What a binder needs to sit on a bacterial nucleoside diphosphate kinase regulator

The surface in question is a mixed patch on the nucleoside diphosphate kinase regulator from Bacteria. It has an exposed strand (R80 to M84) with W82 in it, a greasy stretch around L102 to L105, a second strand (F120 to V122) running into P123, and charged residues such as E95, E126 and R128 around them. The structures here, and the verdicts on binding, all come from a prediction model; nobody has measured them.

Target sequence: MTNRTIHITAPDMERLRTLIADLGGGPRGGGGGGSGDDRDRPYLAVLTTELARAVVVGQDEIPPDVVTMNSRVRLRDGRRTWIMTLVFPENADPEEGCISVLAPLGAAILGCRVGQSVRFRVPGGEERSCDILNILYQPEAAGDLHL

The binder is an 82-residue helical minibinder, and most of its contacts come from its second helix.

Starting binder sequence: MNKSVEEIEKEAYEKYGRLKKVLEKAEDEETWEKANYFFLSFGFSMYLIKIISKLDEETKKKFFKSLDALSKLIEEFIEKNQ

Predicted complex (target, then binder):
């Protein structure tokens, strides 16, 4: 029926939920301040929604063609190909191609499979699209279960 | 005087626009790839400015220090490639 669900390992899900809670648990979580600014964060809302629908699997059970946290992935954007590593925000490093899971592309690619295309919006509202060509390194497939 | 969150956001969006121009004009793959990494990473950092500004002082200090470091790297990159 549905084959658009994403798969996330249990440890990754736990860390991601904590991360989102820390960011969304700010002063406006319980306040009646009347702020309209929550809509300025559409990618956080997208990640939250996708996690709510995700299938949580054990690290031993995640298919090797699924993008997990700390995976190194080859992407195609039109005629250009490039490599990124999907990381938690504290490990973001644009000079090394380490892109935060909270960034638009990171949120869009997490839990997706090789062969899928993902779409994401950048600041200014423009939509971009990438194809997932292959995973160069998945920690779970390599036995690196403590990242 | 310390900059306000609004001033930091304004400067960030101006730099983001300049970075986008470098990305659009890039002809060689190495320049395009680096511009793309900076563009995606800095774009996300701009979304965090308001969120992080409302958190504890330790988190704010770390974030704005990192934002400043990233901003300087991007400025150097833009100057090299404009």
């Amino acid at each position: 029926m549905t084959n658009r669900t994403i798969h996330i390992t249990a440890p990754d899900m736990e860390r991601l939920r904590t991360l989102i809670a820390d960011l969304g648990g700010g002063p406006r979580g319980g306040g009646g301040g009347g702020s309209g600014d929550d809509r300025d964060r559409p990618y956080l809302a997208v990640l939250t929604t996708e996690l709510a629908r995700a299938v949580v699997v054990g690290q031993d059970e995640i298919p090797p063609d699924v993008v997990t946290m700390n995976s190194r992935v080859r992407l195609r954007d039109g005629r250009r190909t490039w490599i990124m590593t999907l990381v938690f925000p504290e490990n973001a490093d644009p000079e090394e191609g380490c892109i935060s899971v909270l960034a638009p592309l990171g949120a869009a690619i997490l839990g997706c499979r090789v062969g899928q295309s993902v779409r994401f919006r950048v600041p200014g509202g423009e939509e971009r699209s990438c194809d997932i060509l292959n995973i160069l390194y998945q920690p779970e497939a390599a036995g690196d279960l403590h990242l | 005087m310390n900059k306000s969150v609004e001033e930091i956001e304004k400067e960030a969006y101006e730099k983001y626009g300049r970075l986008k121009k470098v990305l659009e004009k890039a002809e060689d793959e190495e320049t395009w790839e680096k511009a793309n990494y900076f563009f995606l990473s800095f774009g996300f950092s701009m979304y965090l400015i308001k969120i992080i500004s409302k958190l504890d002082e330790e988190t704010k200090k770390k974030f704005f220090k990192s934002l400043d470091a990233l901003s300087k790297l991007i400025e150097e990159f833009i100057e090299k490639n404009q």

In the starting model, binder Y37 packs on target W82, I83, P94 and G97 and hydrogen-bonds to the backbone of I83. L40 sits on W82 and F120, F44 on L102, A103 and P104, and F39 on V122. Y16, M46 and Y47 gather at P123. K20 pairs with E126, K34 with E95, and the backbone of A26 hydrogen-bonds to R80. Each variant below is compared with the working design, meaning the best one so far.

First, K50→P, late in helix 2. The K50P variant is predicted to bind the target more tightly than the starting design. Neither the lysine nor the proline has a steady contact with the target, so the contacts don't explain the gain. It's a surprising one, since proline usually fits poorly inside a helix. K50→P is carried forward into the working design.

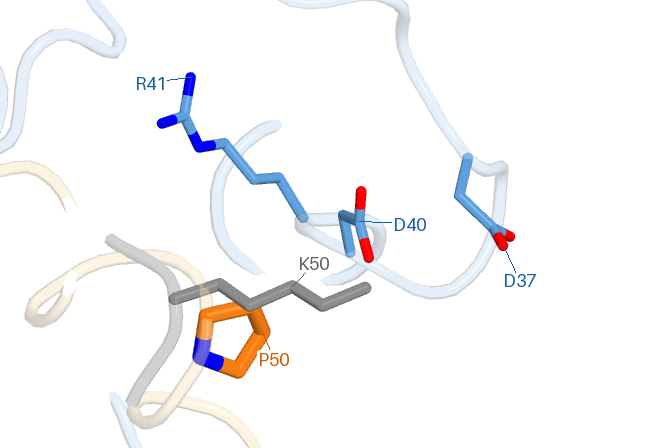
Close-up of K50→P near target D37, D40 and R41, with the old side chain gray, the new one orange and the target's residues blue. Throughout, dashed lines are the polar contacts of just the one model drawn; a bond that most other predictions lack is treated as absent in the text.

Next, Y13→F, D28→M and F39→L together. If these are engineered in, the model expects the target to find the binder a looser partner. F39 had packed on V122, while L39 only grazes R128. The binder also shifts in its site: Y37 loses W82 and its hydrogen bond to the I83 backbone, though F44 gains I99, L105 and F120. Losing Y37's anchoring may outweigh that gain, but the three edits can't be separated. The working design stays as it was.

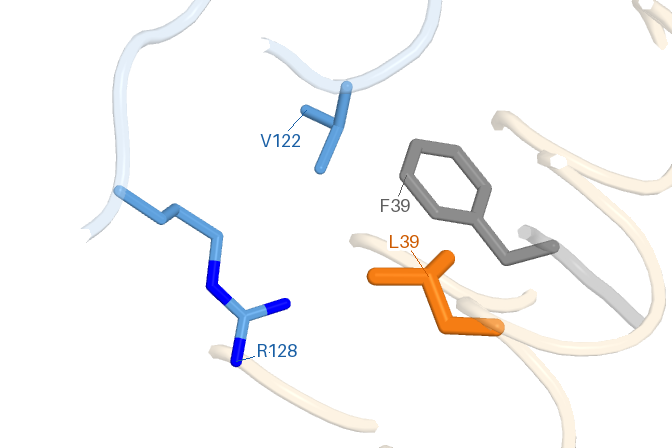
Close-up of F39→L with target V122 and R128.

Now Y16→W, E27→W and F39→I. The combination is likely a large setback, according to the model. W16 still packs on P123 and adds V122, but I39 gives up V122 for a faint touch on R128, and W27 loses E27's slight contact with R80. One possible reason is that a larger ring at 16 takes over V122 at the expense of residue 39. The edits came as a set, so none can be blamed alone, and none is kept.

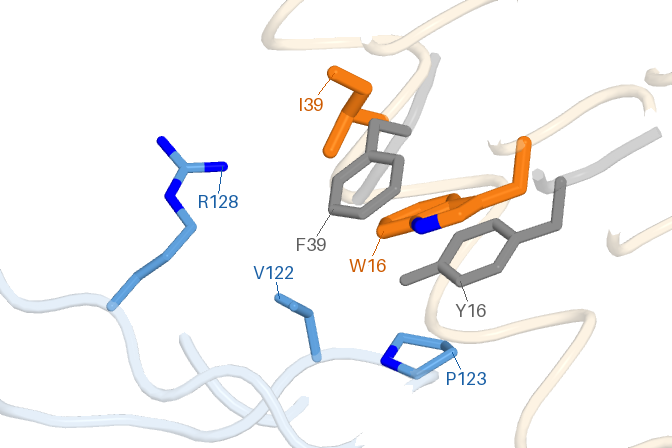
Close-up of Y16→W and F39→I with target V122, P123 and R128.

D56→S is a single edit in the loop after helix 2. The D56S variant shows poorer predicted binding. Residue 56 has no steady contact before or after. Elsewhere the model even gains some: Y13 packs on P123, and Y47 packs on P104 and hydrogen-bonds to the R121 backbone. The contacts therefore don't account for the drop, and D56 stays.

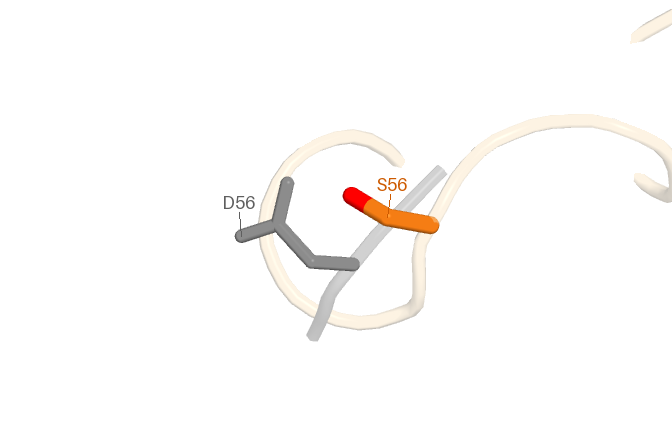
Close-up of D56→S, with no target residue close enough to be drawn.

D28→L, N36→H and Y47→K go in together. With them, the binder is predicted to hold the target far less firmly, and the model can't settle on how it would sit. In the working design, N36 hydrogen-bonds to R128 and Y47 packs on Y43. Histidine and lysine can both carry positive charge, which would suit neither R128 nor the nearby R41, so charge may be part of the problem. Without a dependable placement that stays a guess, and the working design is unchanged.

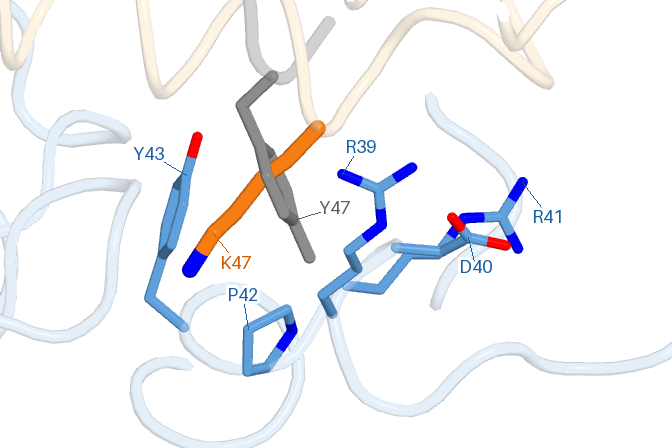
Close-up of Y47→K, with the variant laid onto the earlier design's pose, near target R39, D40, R41, P42 and Y43.

E29→D, L40→R and S41→G are next. The variant is predicted to bind the target far less tightly than the working design, again with no placement to trust. L40 had packed on W82 and F120, and S41 on P94. Arginine is long and charged where leucine was filling a greasy spot, and glycine has no side chain to offer P94. Either could hurt, though the set doesn't say which matters more. All three are dropped.

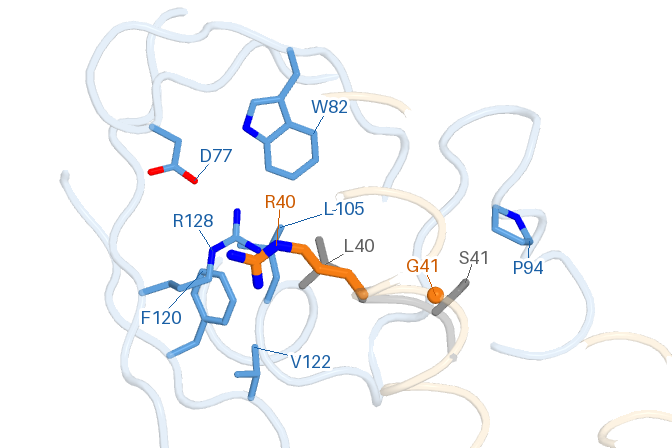
Close-up of L40→R and S41→G, with the variant laid onto the earlier design's pose, near target W82, P94, F120 and R128.

L23→F, E27→A and F39→Y come as a trio. If they are engineered in, the target is expected to find the binder a looser partner. F23 packs on R128, which L23 only brushed, and K54 gains a salt bridge with D40. Meanwhile Y39 swaps solid packing on V122 for light touches on V122, E126 and R128. Weaker greasy packing at 39 may contribute, but the trio can't be pulled apart here. The working design carries on without them.

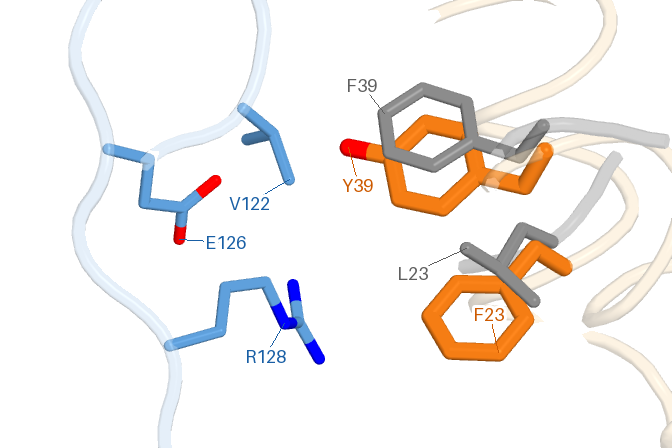
Close-up of F39→Y and L23→F with target V122, E126 and R128.

W32→Y, F38→H and L40→I follow. The model calls this set likely a setback. Y32 keeps R80 and W82 and adds T81 plus a hydrogen bond to D77, so that position looks well served. H38, smaller and more polar than phenylalanine, only grazes P94 and E95, where F38 had packed. I40 trades W82 for I99 and L105 while keeping F120. The weakened contact at 38 is a plausible cause, not a proven one. None of the three is kept.

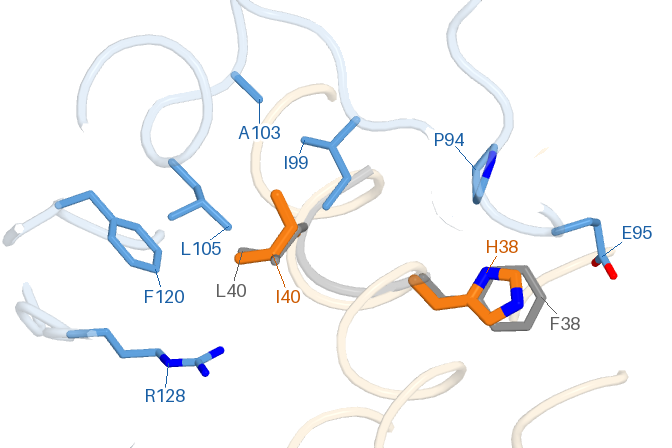
Close-up of L40→I and F38→H with target P94, E95, I99, L105 and F120.

F44→E, M46→I and L55→K are tried together. The variant shows far better predicted binding. E44 gives up Y43 but still packs on L102 and A103 and hydrogen-bonds to S100. I46 stays on P123. K55 reaches the backbone of D22, where L55 had no steady contact. Y13 now packs on P123, Y37 on I99 and F39 on R128, while N36 loses its hydrogen bond to R128. Two new polar contacts at the edges of a greasy core may explain the gain, but credit belongs to the set. All three edits join K50→P in the working design.

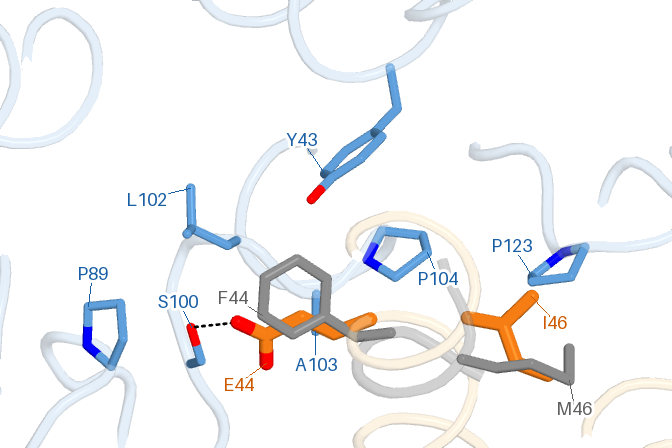
Close-up of F44→E and M46→I with target Y43, S100, L102, A103 and P123.

L23→E, in helix 1, is tested alone. With it, the binder is predicted to hold the target about as firmly as before. L23 merely brushes R128, while E23 forms a salt bridge with it, as opposite charges should. E33 also gains W82, but L40 loses I99. The new salt bridge may simply be offset by that loss. L23 stays.

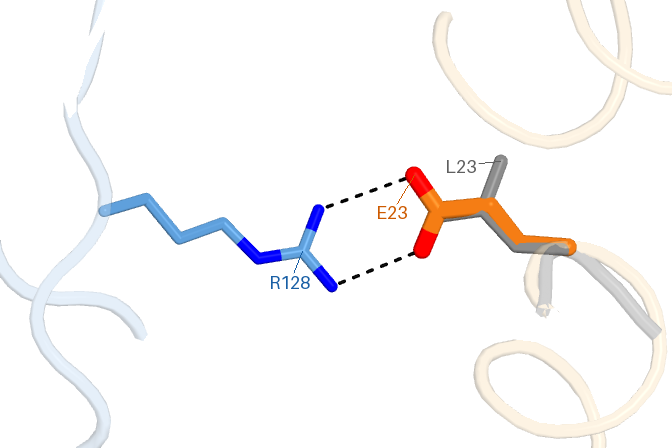
Close-up of L23→E with target R128.

F39→Y now gets its own test. The F39Y variant is predicted to bind about as tightly as the working design. Y39 keeps V122 but loses its packing on R128, and L40 swaps I99 for F120. Both side chains are aromatic and close in size, which probably explains why so little changes. F39 is retained.

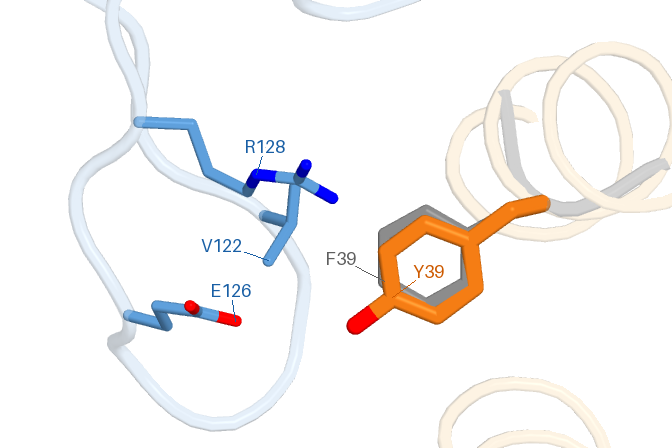
Close-up of F39→Y with target V122, E126 and R128.

Y16→V, E29→S and Y47→I make up the next variant. If they are engineered in, the model expects a much looser partner for the target. V16 only grazes P123, where Y16 packed. I47 keeps Y43 and P104 but loses V122, P123 and the hydrogen bonds to the backbones of R121 and V122. Isoleucine can't make side-chain hydrogen bonds, so that loss is no surprise. Binder E24 also ends up near target E126, a like-charge pairing. The working design stands.

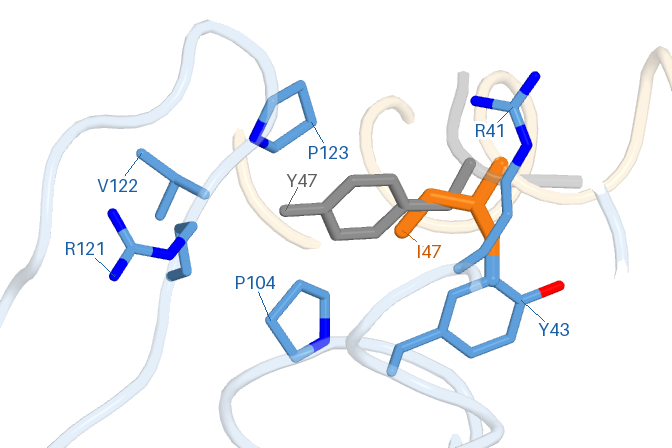
Close-up of Y47→I with target Y43, P104, R121, V122 and P123.

L40→W, Y47→P and I51→V are combined. The set is likely a large setback by prediction. W40 packs on W82 but leaves I99 and L105. P47 keeps only P104 and, like isoleucine, can't replace tyrosine's hydrogen bonds. V51 holds L23 but trades L44 for Y43. The binder shifts too, costing A26's backbone bond to R80 and Y37's bond to the I83 backbone. With so much moving, no single edit can be blamed. None is adopted.

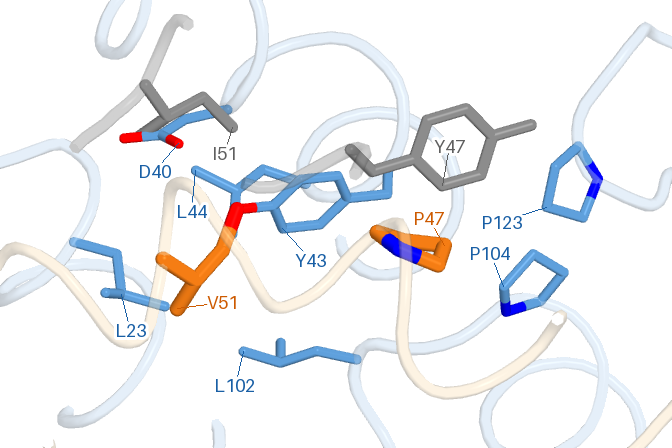
Close-up of Y47→P and I51→V with target L23, Y43, L44, P104 and P123.

K55→Y is a lone edit in the loop after helix 2. The K55Y variant shows poorer predicted binding, even though Y55 hydrogen-bonds to the backbones of D22, L23 and G24 and packs on L23. I51 loses its own packing on L23, perhaps because the bulky ring takes that place. More contacts at one residue don't add up to a better binder here, so K55 stays.

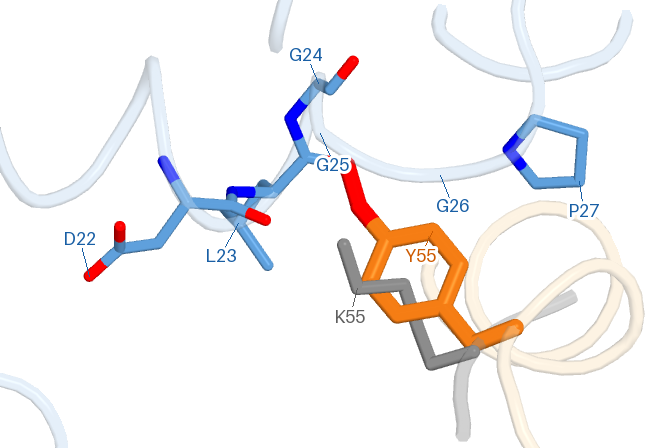
Close-up of K55→Y with target D22, L23, G24, G25, G26 and P27.

N36→I, E44→D and Y47→I arrive together. With them, the binder is predicted to hold the target far less firmly. D44 is one carbon shorter than glutamate and loses both the S100 hydrogen bond and L102. I47 again lacks the backbone hydrogen bonds, and P104 and V122 go as well. I36 makes only light touches on W82 and R128. Shorter reach at 44 and lost polarity at 47 both fit the result, but can't be ranked. The working design is kept.

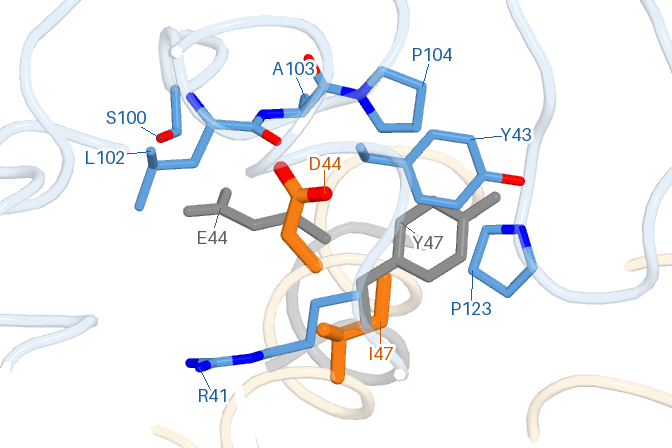
Close-up of Y47→I and E44→D with target Y43, S100, L102, A103 and P123.

I46→L is tried alone. The I46L variant is predicted to bind about as tightly as the working design. Both residues pack on P123, and they are the same size and equally greasy, which likely explains the tie. W32 picks up D77 and L40 picks up W82, without a visible payoff. I46 remains.

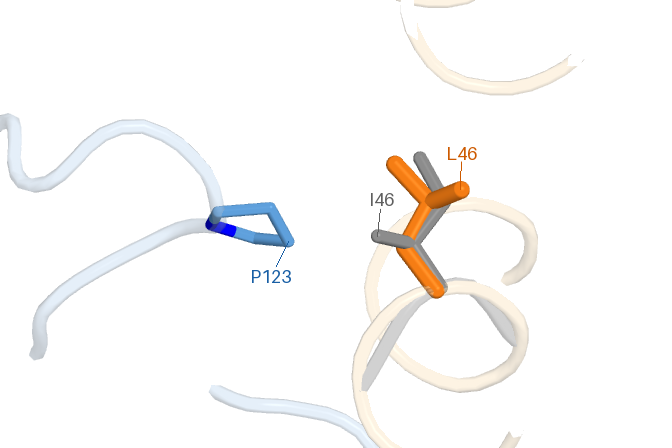
Close-up of I46→L with target P123.

Y16→I, Y37→K and F39→Q are next. If these are engineered in, the target is expected to find the binder a far looser partner. I16 still packs on P123, and Q39 keeps V122 and hydrogen-bonds to R128. K37 holds P94 and G97 but loses I99 and the hydrogen bond to the I83 backbone, while F38 drops off P94 and E95. Swapping an aromatic ring for a flexible charged chain at 37 is the likeliest weak point, though it isn't isolated. All three are left out.

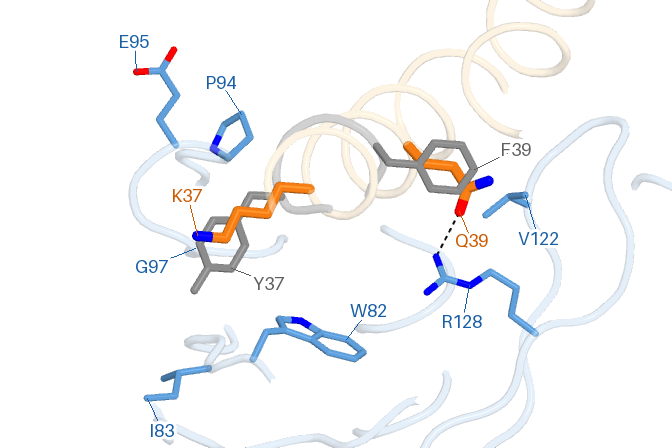
Close-up of Y37→K and F39→Q with target I83, P94, G97, V122 and R128.

L23→V is another single edit. It is likely a wash, says the model. V23 is shorter and loses the slight touch on R128, E33 gains W82, and L40 loses I99. Since L23 had so little contact to begin with, trimming it probably costs little. L23 stays.

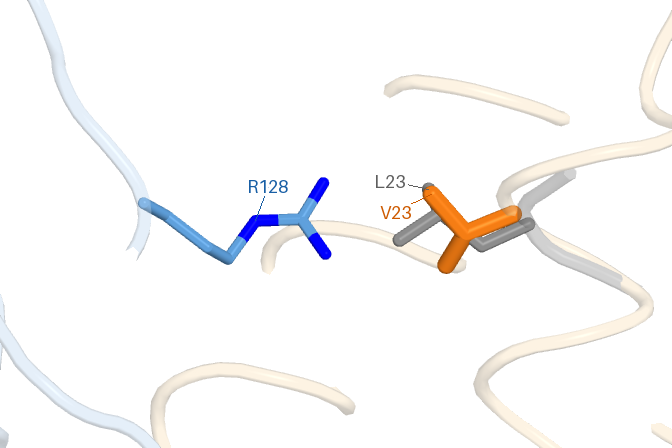
Close-up of L23→V with target R128.

The best design overall is therefore the starting binder plus K50→P, F44→E, M46→I and L55→K, and its predicted binding is far better than the start's.

Final binder sequence: MNKSVEEIEKEAYEKYGRLKKVLEKAEDEETWEKANYFFLSFGESIYLIPIISKKDEETKKKFFKSLDALSKLIEEFIEKNQ

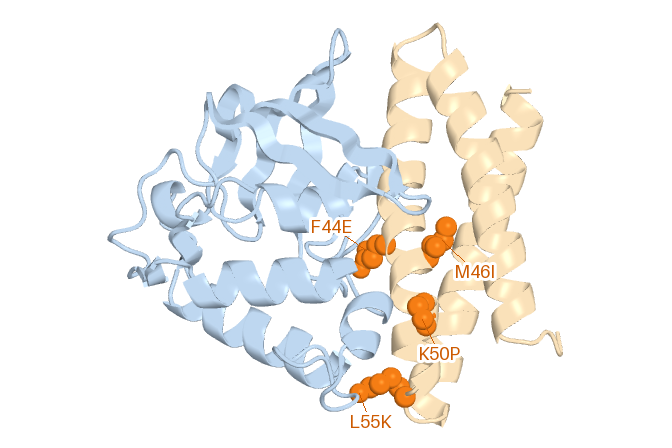
The whole final complex, with the target pale blue, the binder pale orange and the side chains that differ from the start as orange spheres.

So what does this target want? The predictions favor an aromatic residue with a polar tip at 47: tyrosine packs on Y43, P104, V122 and P123 and bonds to the backbones of R121 and V122. Lysine, isoleucine and proline there all appear in much weaker variants, though always alongside other edits. Tyrosine at 37 has a similar double role against I83, P94, G97 and I99, and the one swap tried, to lysine, fared badly in company.

Position 40 seems to want a medium-sized greasy side chain. Arginine and tryptophan both sit in far weaker sets, and even isoleucine came with a drop. Position 39 favors an aromatic facing V122: tyrosine matches phenylalanine when tested alone, while leucine, isoleucine and glutamine appear only in weaker sets. Around P123, keep tyrosine at 16 and a greasy residue at 46, where isoleucine and leucine look interchangeable.

Glutamate at 44, within reach of S100, and lysine at 55, near the D22 backbone, belong to the set that helped most. Aspartate at 44 looks too short, and tyrosine at 55 is worse on its own. Position 23 is forgiving, since glutamate and valine each change little. Finally, don't judge by contacts alone: K50→P helps and D56→S hurts in the model, yet neither residue steadily touches the target.